# Changing a minibinder against calpastatin

The target is calpastatin, or possibly one domain of it: MKSHNLERYISAQKSVYQTALGELKSGKKQSHWMWYIFPQIQGLGYTEISKRYAIEDLEEAAEYLQHRMLGPRLILLSHVLLSLETNDAHKIFGSPDDLKLKSCMTLFSHVPGADPVFELVLKKFFNGLKDHITLKILNLQNQN

Its site is a mostly helical surface mixing nonpolar, polar and charged side chains.

The starting binder has 63 residues: MSKKKKSKKEKELEKLLRKLSKEYVEELEEILKENEKKPPDEFDISKFYSSKRFNEVAKEVLS

Computed backbone of the complex, before any changes:
Amino acid sequence: MKSHNLERYISAQKSVYQTALGELKSGKKQSHWMWYIFPQIQGLGYTEISKRYAIEDLEEAAEYLQHRMLGPRLILLSHVLLSLETNDAHKIFGSPDDLKLKSCMTLFSHVPGADPVFELVLKKFFNGLKDHITLKILNLQNQN
Amino acid sequence: MSKKKKSKKEKELEKLLRKLSKEYVEELEEILKENEKKPPDEFDISKFYSSKRFNEVAKEVLS
Repeated sequence: MKSHNLERYISAQKSVYQTALGELKSGKKQSHWMWYIFPQIQGLGYTEISKRYAIEDLEEAAEYLQHRMLGPRLILLSHVLLSLETNDAHKIFGSPDDLKLKSCMTLFSHVPGADPVFELVLKKFFNGLKDHITLKILNLQNQN
Repeated sequence: MSKKKKSKKEKELEKLLRKLSKEYVEELEEILKENEKKPPDEFDISKFYSSKRFNEVAKEVLS
């Protein structure tokens, strides 16, 4: 069984989590933290930072949700998004970070037993539509 | 571009969901602060399960 390095998220979030929380509560992302706070499945990004903070597979996503700090933080931030009056993810995140939110919520909604909050964010901001590229990557992983 | 108006029920469910999530954020922030003070093996993640009321609203919204 591979060991996943969730410490990379804890280290990165130490300096940015409170900023991200405050910006999301205000309804507008204003600084750079997307990769550390709303991680996405590996294979979507090409930069070194995107690769370093990509979630490897559903097993790592499940470990992320079970982590004493990372899981609760993601659930809390997802509820912040549900609490906002706007349903326009682009207004909150801009491009392309709005689509990164869609990819993140798609990934975590597929973890068995996942909190319904992730699908609710997809419903609020993306009409319940999932990121088809994320789904394709997860399907290919399941074939091997 | 909107093809279809949201029903009165859908608008009411959206408003209720926003209210419940806002209240839950306040609760979760307190729980996180307490958990940061605890040893890793004392954390009870079950406190982050959605409430019965939230789950009922979620089920309606997602149906």

Every structure and outcome here is computed, and none has been checked by experiment.

## R18→Q

Would the R18→Q variant be expected to lose grip on the target? No, its predicted grip stays about the same. In the binder's first helix, glutamine removes a positive charge near target K124 and hydrogen-bonds to target E85 and the S83 backbone. This attractive chemistry brings no clear advantage, so the start remains the best design so far.

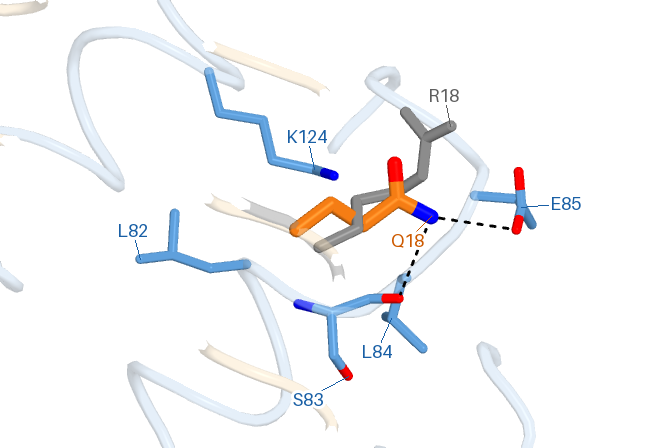
R18→Q, with the old side chain gray, the new one orange, and target S83, E85 and K124 blue. Here and below, any dashes link polar atoms that lie close in one sampled model; the text follows the consensus of the predictions, so the two can differ.

## K22→S/P39→Q

Is it true that K22→S/P39→Q would leave predicted binding unaffected? Yes, essentially unaffected. Binder position 22, in the first helix, only grazes target S83 with either side chain, and loop position 39 has no lasting contact before or after. There is probably little to lose, and neither change is kept.

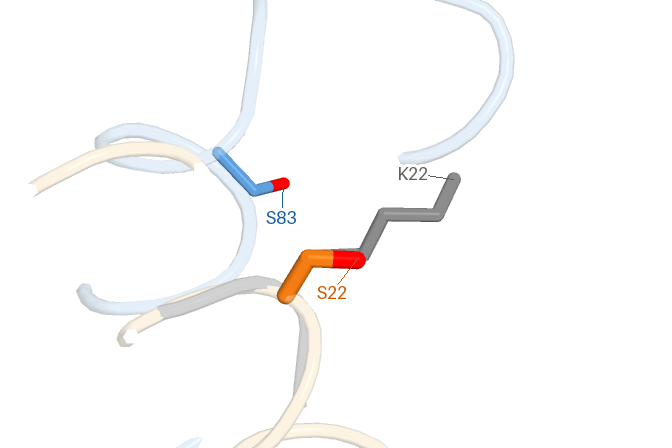
K22→S beside target S83.

## L17→F/A58→I

Can L17→F/A58→I be regarded as beneficial for engaging the target? No, it is predicted to be highly detrimental. In the first helix, binder F17 trades target L120 for L82. In the second, binder I58 keeps target L120 but loses P116. Binder S21 also loses its hydrogen bond to target H79. The extra bulk may disturb the fit, though neither change can be blamed alone, and both are dropped.

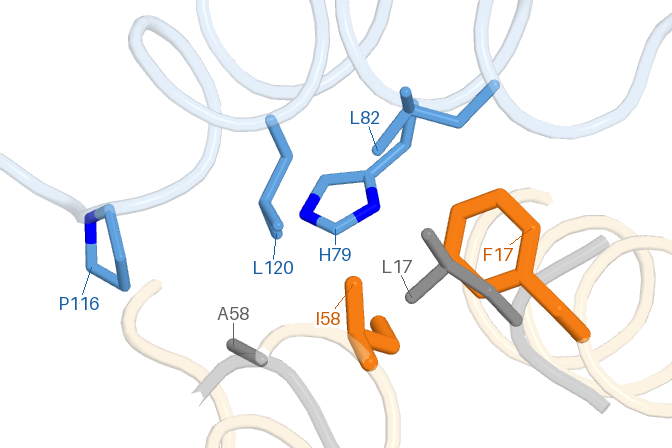
L17→F/A58→I with target H79, L82, P116 and L120.

## E29→N

Is the E29→N variant a stronger binder? No, it is predicted to bind about as well. This first-helix change gives up a salt bridge to target K25 and most of the contact with target L76, which suggests both are dispensable. Glutamate stays.

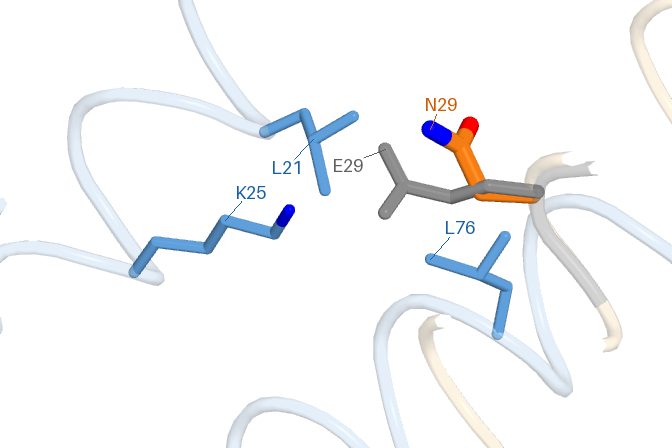
E29→N near target L21, K25 and L76.

## K33→E/S50→P

Should K33→E/S50→P be considered a gain-of-binding variant? No, the predicted effect is neutral. Binder position 33, in the first helix, makes no stable contact with either charge. In the loop, proline cannot supply serine's hydrogen bond to target D115 and merely brushes that residue. The pair is set aside.

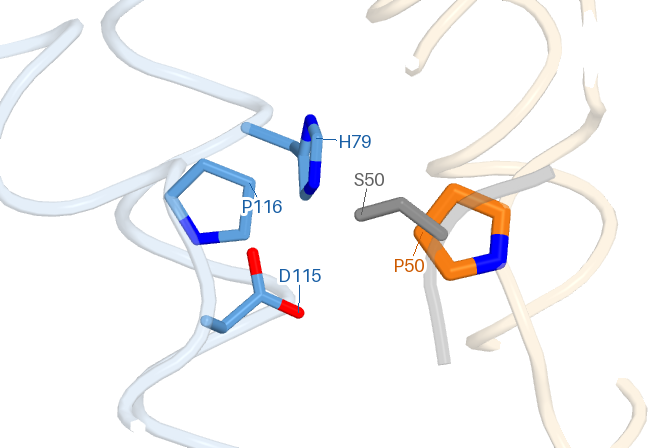
S50→P near target H79, D115 and P116.

## L17→K/L32→V

Good or bad for predicted binding: L17→K/L32→V? Very bad. Along the first helix, binder K17 abandons target L120, while V32 shifts from target M69 and R73 to P72 and L76. Binder S21 again separates from target H79. Replacing a nonpolar contact with a charge is a plausible cost, but the valine may contribute too. Neither is kept.

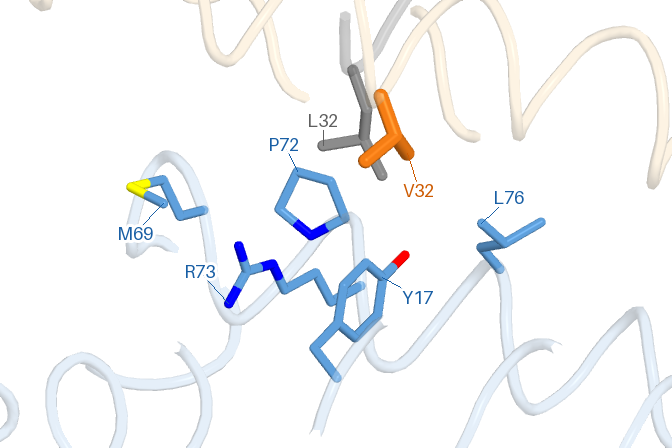
L32→V among target M69, P72, R73 and L76.

## N55→D

If the N55→D variant were made, would it lose grip? No, its modelled grip holds about steady. Both side chains at this second-helix position only skim target P116, so the added charge seems to matter little. The start is still the best design so far.

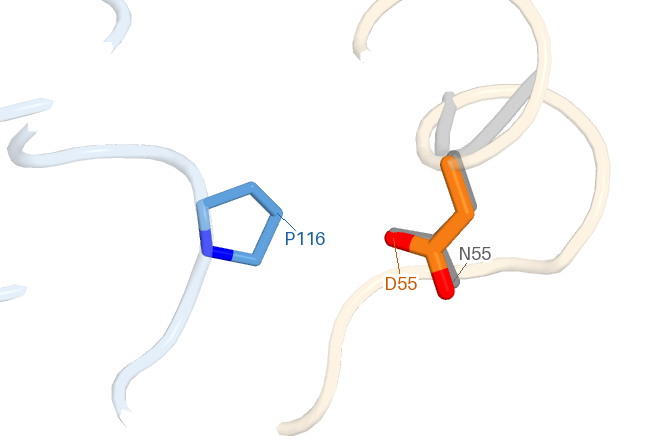
N55→D beside target P116.

## V25→H/F48→W

Would V25→H/F48→W leave predicted binding unaffected? Yes, essentially. Binder H25, in the first helix, retains target H79 and V80, reaches L76 and hydrogen-bonds to S83. In the loop, binder W48 loses phenylalanine's contact with target P72. Gain and loss may cancel, or both may be minor, and the pair is not adopted.

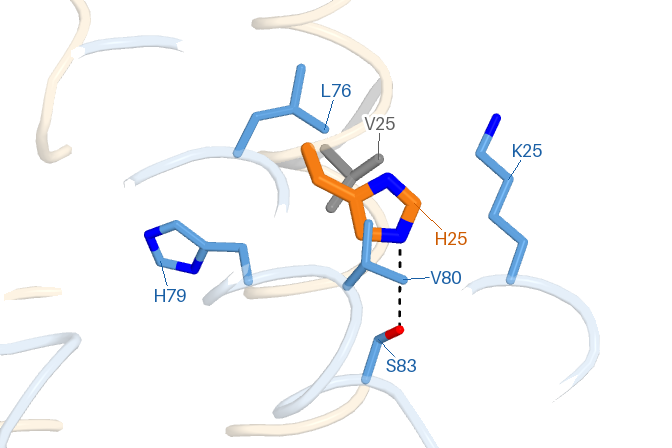
V25→H with target L76, H79, V80 and S83.

## S21→M/A58→V

Can S21→M/A58→V be counted as beneficial? No, it is detrimental to predicted binding. Binder M21 still lies against target L82 and S83 but loses H79, hydrogen bond included. Binder V58 loses target P116 and scarcely reaches L120. The whole binder shifts, and its L17 also leaves target L120. Crowding by either larger residue could explain this, and both are discarded.

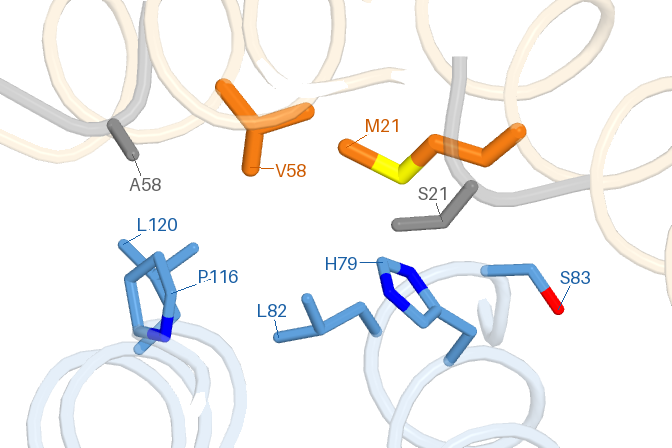
S21→M/A58→V with target H79, L82, S83, P116 and L120.

## Y24→N

Is the Y24→N variant a stronger binder? Yes, it is predicted to be stronger. Asparagine rests against target H79, as tyrosine does, but its first-helix neighbors gain contacts: binder K22 with target S83, binder V25 with target L76, and binder L28 with target P72. Binder R18 no longer sits near the like charge of target K124, though binder P40 and F48 lose contacts. A smaller side chain may let the helix settle more snugly. This becomes the best design so far.

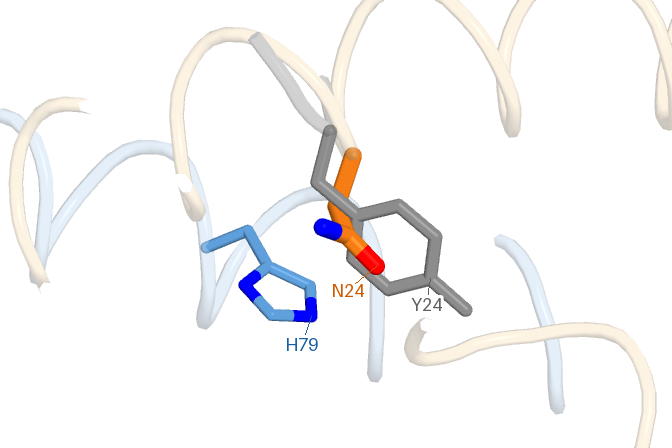
Y24→N beside target H79.

## N35→E/L62→H

Added to Y24→N, should N35→E/L62→H be considered a gain-of-binding variant? No, it loses a great deal of predicted binding. Late in the first helix, binder E35 keeps its backbone hydrogen bond to target R68 but loses asparagine's bond to that residue's backbone. In the second helix, binder H62 swaps target E119 for K123 and sets a polar ring against L120. Either change could be responsible, and neither is kept.

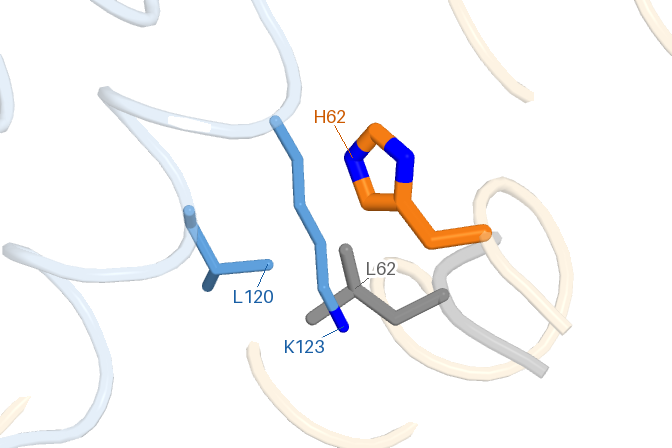
L62→H near target L120 and K123, with the old binder superimposed on the new pose.

## L32→W/S50→H

Good or bad for modelled binding: L32→W/S50→H? Neither. Binder W32 holds on to target M69 and R73 but loses P72. Binder H50 keeps a hydrogen bond to target D115 and leans against H79 and P116. Both positions appear to have room for a ring, without net benefit, so only Y24→N carries forward.

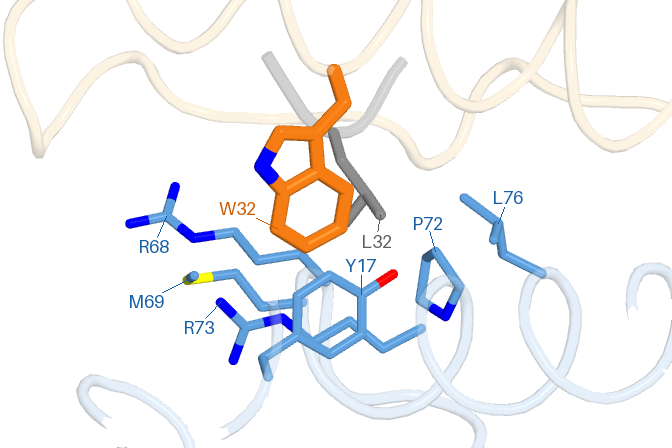
L32→W among target M69, P72 and R73.

## A58→G

Would the A58→G variant lose grip on the target? No, its computed grip is about the same. Glycine gives up target P116 and most of the contact with L120, so alanine's methyl group appears dispensable. With nothing gained overall, alanine stays.

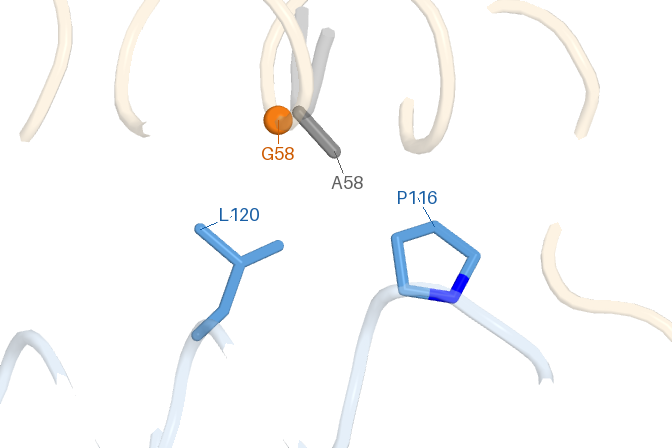
A58→G beside target P116 and L120.

## S21→V/E29→D

Is it true that S21→V/E29→D would leave binding unaffected? No, predicted binding drops. Binder D29 preserves the salt bridge to target K25 and the contact with L76. Binder V21 still meets target H79, L82 and S83, but has no hydroxyl to bond with H79. Since position 29 tolerates asparagine, losing serine is the likelier cause, even though binder N24 now bonds to target H79. Both changes are dropped.

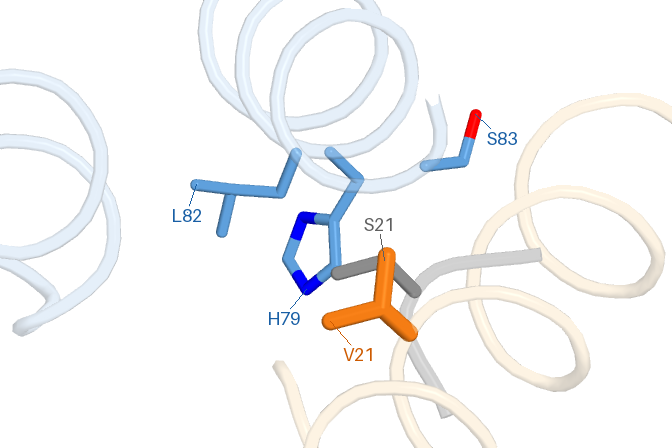
S21→V with target H79, L82 and S83.

## F54→N/N55→F

Can F54→N/N55→F be regarded as beneficial for engagement? No, it is expected to be detrimental. In the second helix, binder F54 spans target H79, L82, V117 and L120, while N55 touches target P116 in the best design so far. After the swap, neither position holds a contact. The ring apparently cannot do the same job one step around the helix, and the swap is rejected.

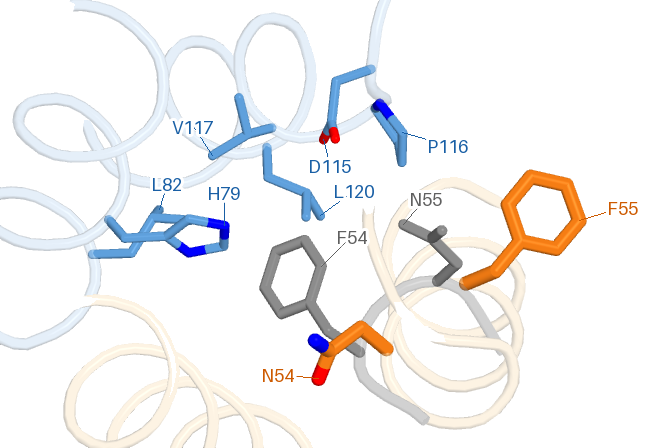
F54→N/N55→F with target H79, L82, P116, V117 and L120.

## F43→A/S50→P

Is the F43→A/S50→P variant a stronger binder? Yes, its predicted binding is stronger. Binder loop position 43 has no lasting contact just before or after this change, and P50 gives up hydrogen bonds to target H79 and D115. Binder N24 gains a hydrogen bond to target H79 and binder F48 meets target I75, while binder Y49 and F54 lose contacts.

These contacts do not readily explain the gain. The loop may settle differently, but S50→P was also part of an earlier neutral pair, so neither change earns the credit alone. Both are kept.

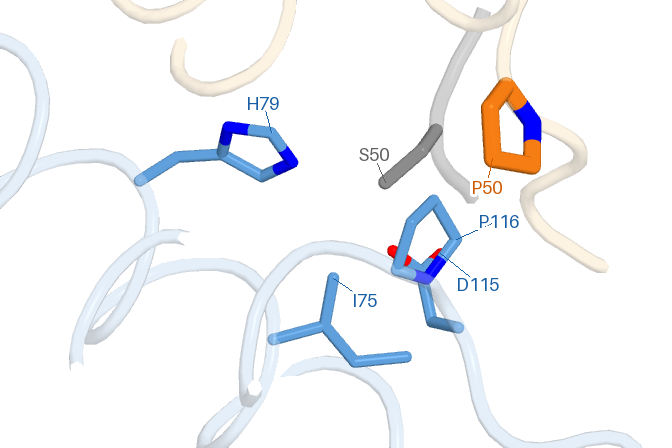
S50→P near target I75, H79, D115 and P116.

## Y24→N/F43→A/S50→P

The best design overall carries these changes and is predicted to bind far better than the start: MSKKKKSKKEKELEKLLRKLSKENVEELEEILKENEKKPPDEADISKFYPSKRFNEVAKEVLS

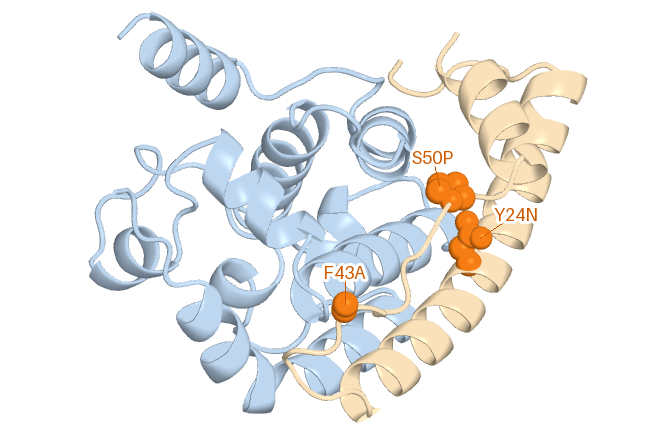
The final complex, with the target pale blue, the binder pale orange, and the Y24→N/F43→A/S50→P side chains as orange spheres.

## What this target wants

The predictions favor small polar binder residues beside target H79: serine at 21 and asparagine at 24. Every variant that loses the hydrogen bond from binder S21 fares worse, although each carries paired changes.

Around this polar center, they favor nonpolar contacts. Binder V25, L28 and L32 follow the target helix from M69 to V80, while binder L17, F54, A58, V61 and L62 gather around target L120. Binder position 58 seems best kept small. In the binder's loop, A43 and P50 are favored together, in the presence of N24.

The predictions argue against replacing binder S21 with a nonpolar residue, putting lysine or phenylalanine at 17, enlarging 58, moving the ring from 54, or combining E35 with H62, though all these warnings rest on paired changes. Binder positions 18, 29 and 55 each tolerate the single change tried there, and an extra hydrogen bond or salt bridge is no guarantee of better predicted binding.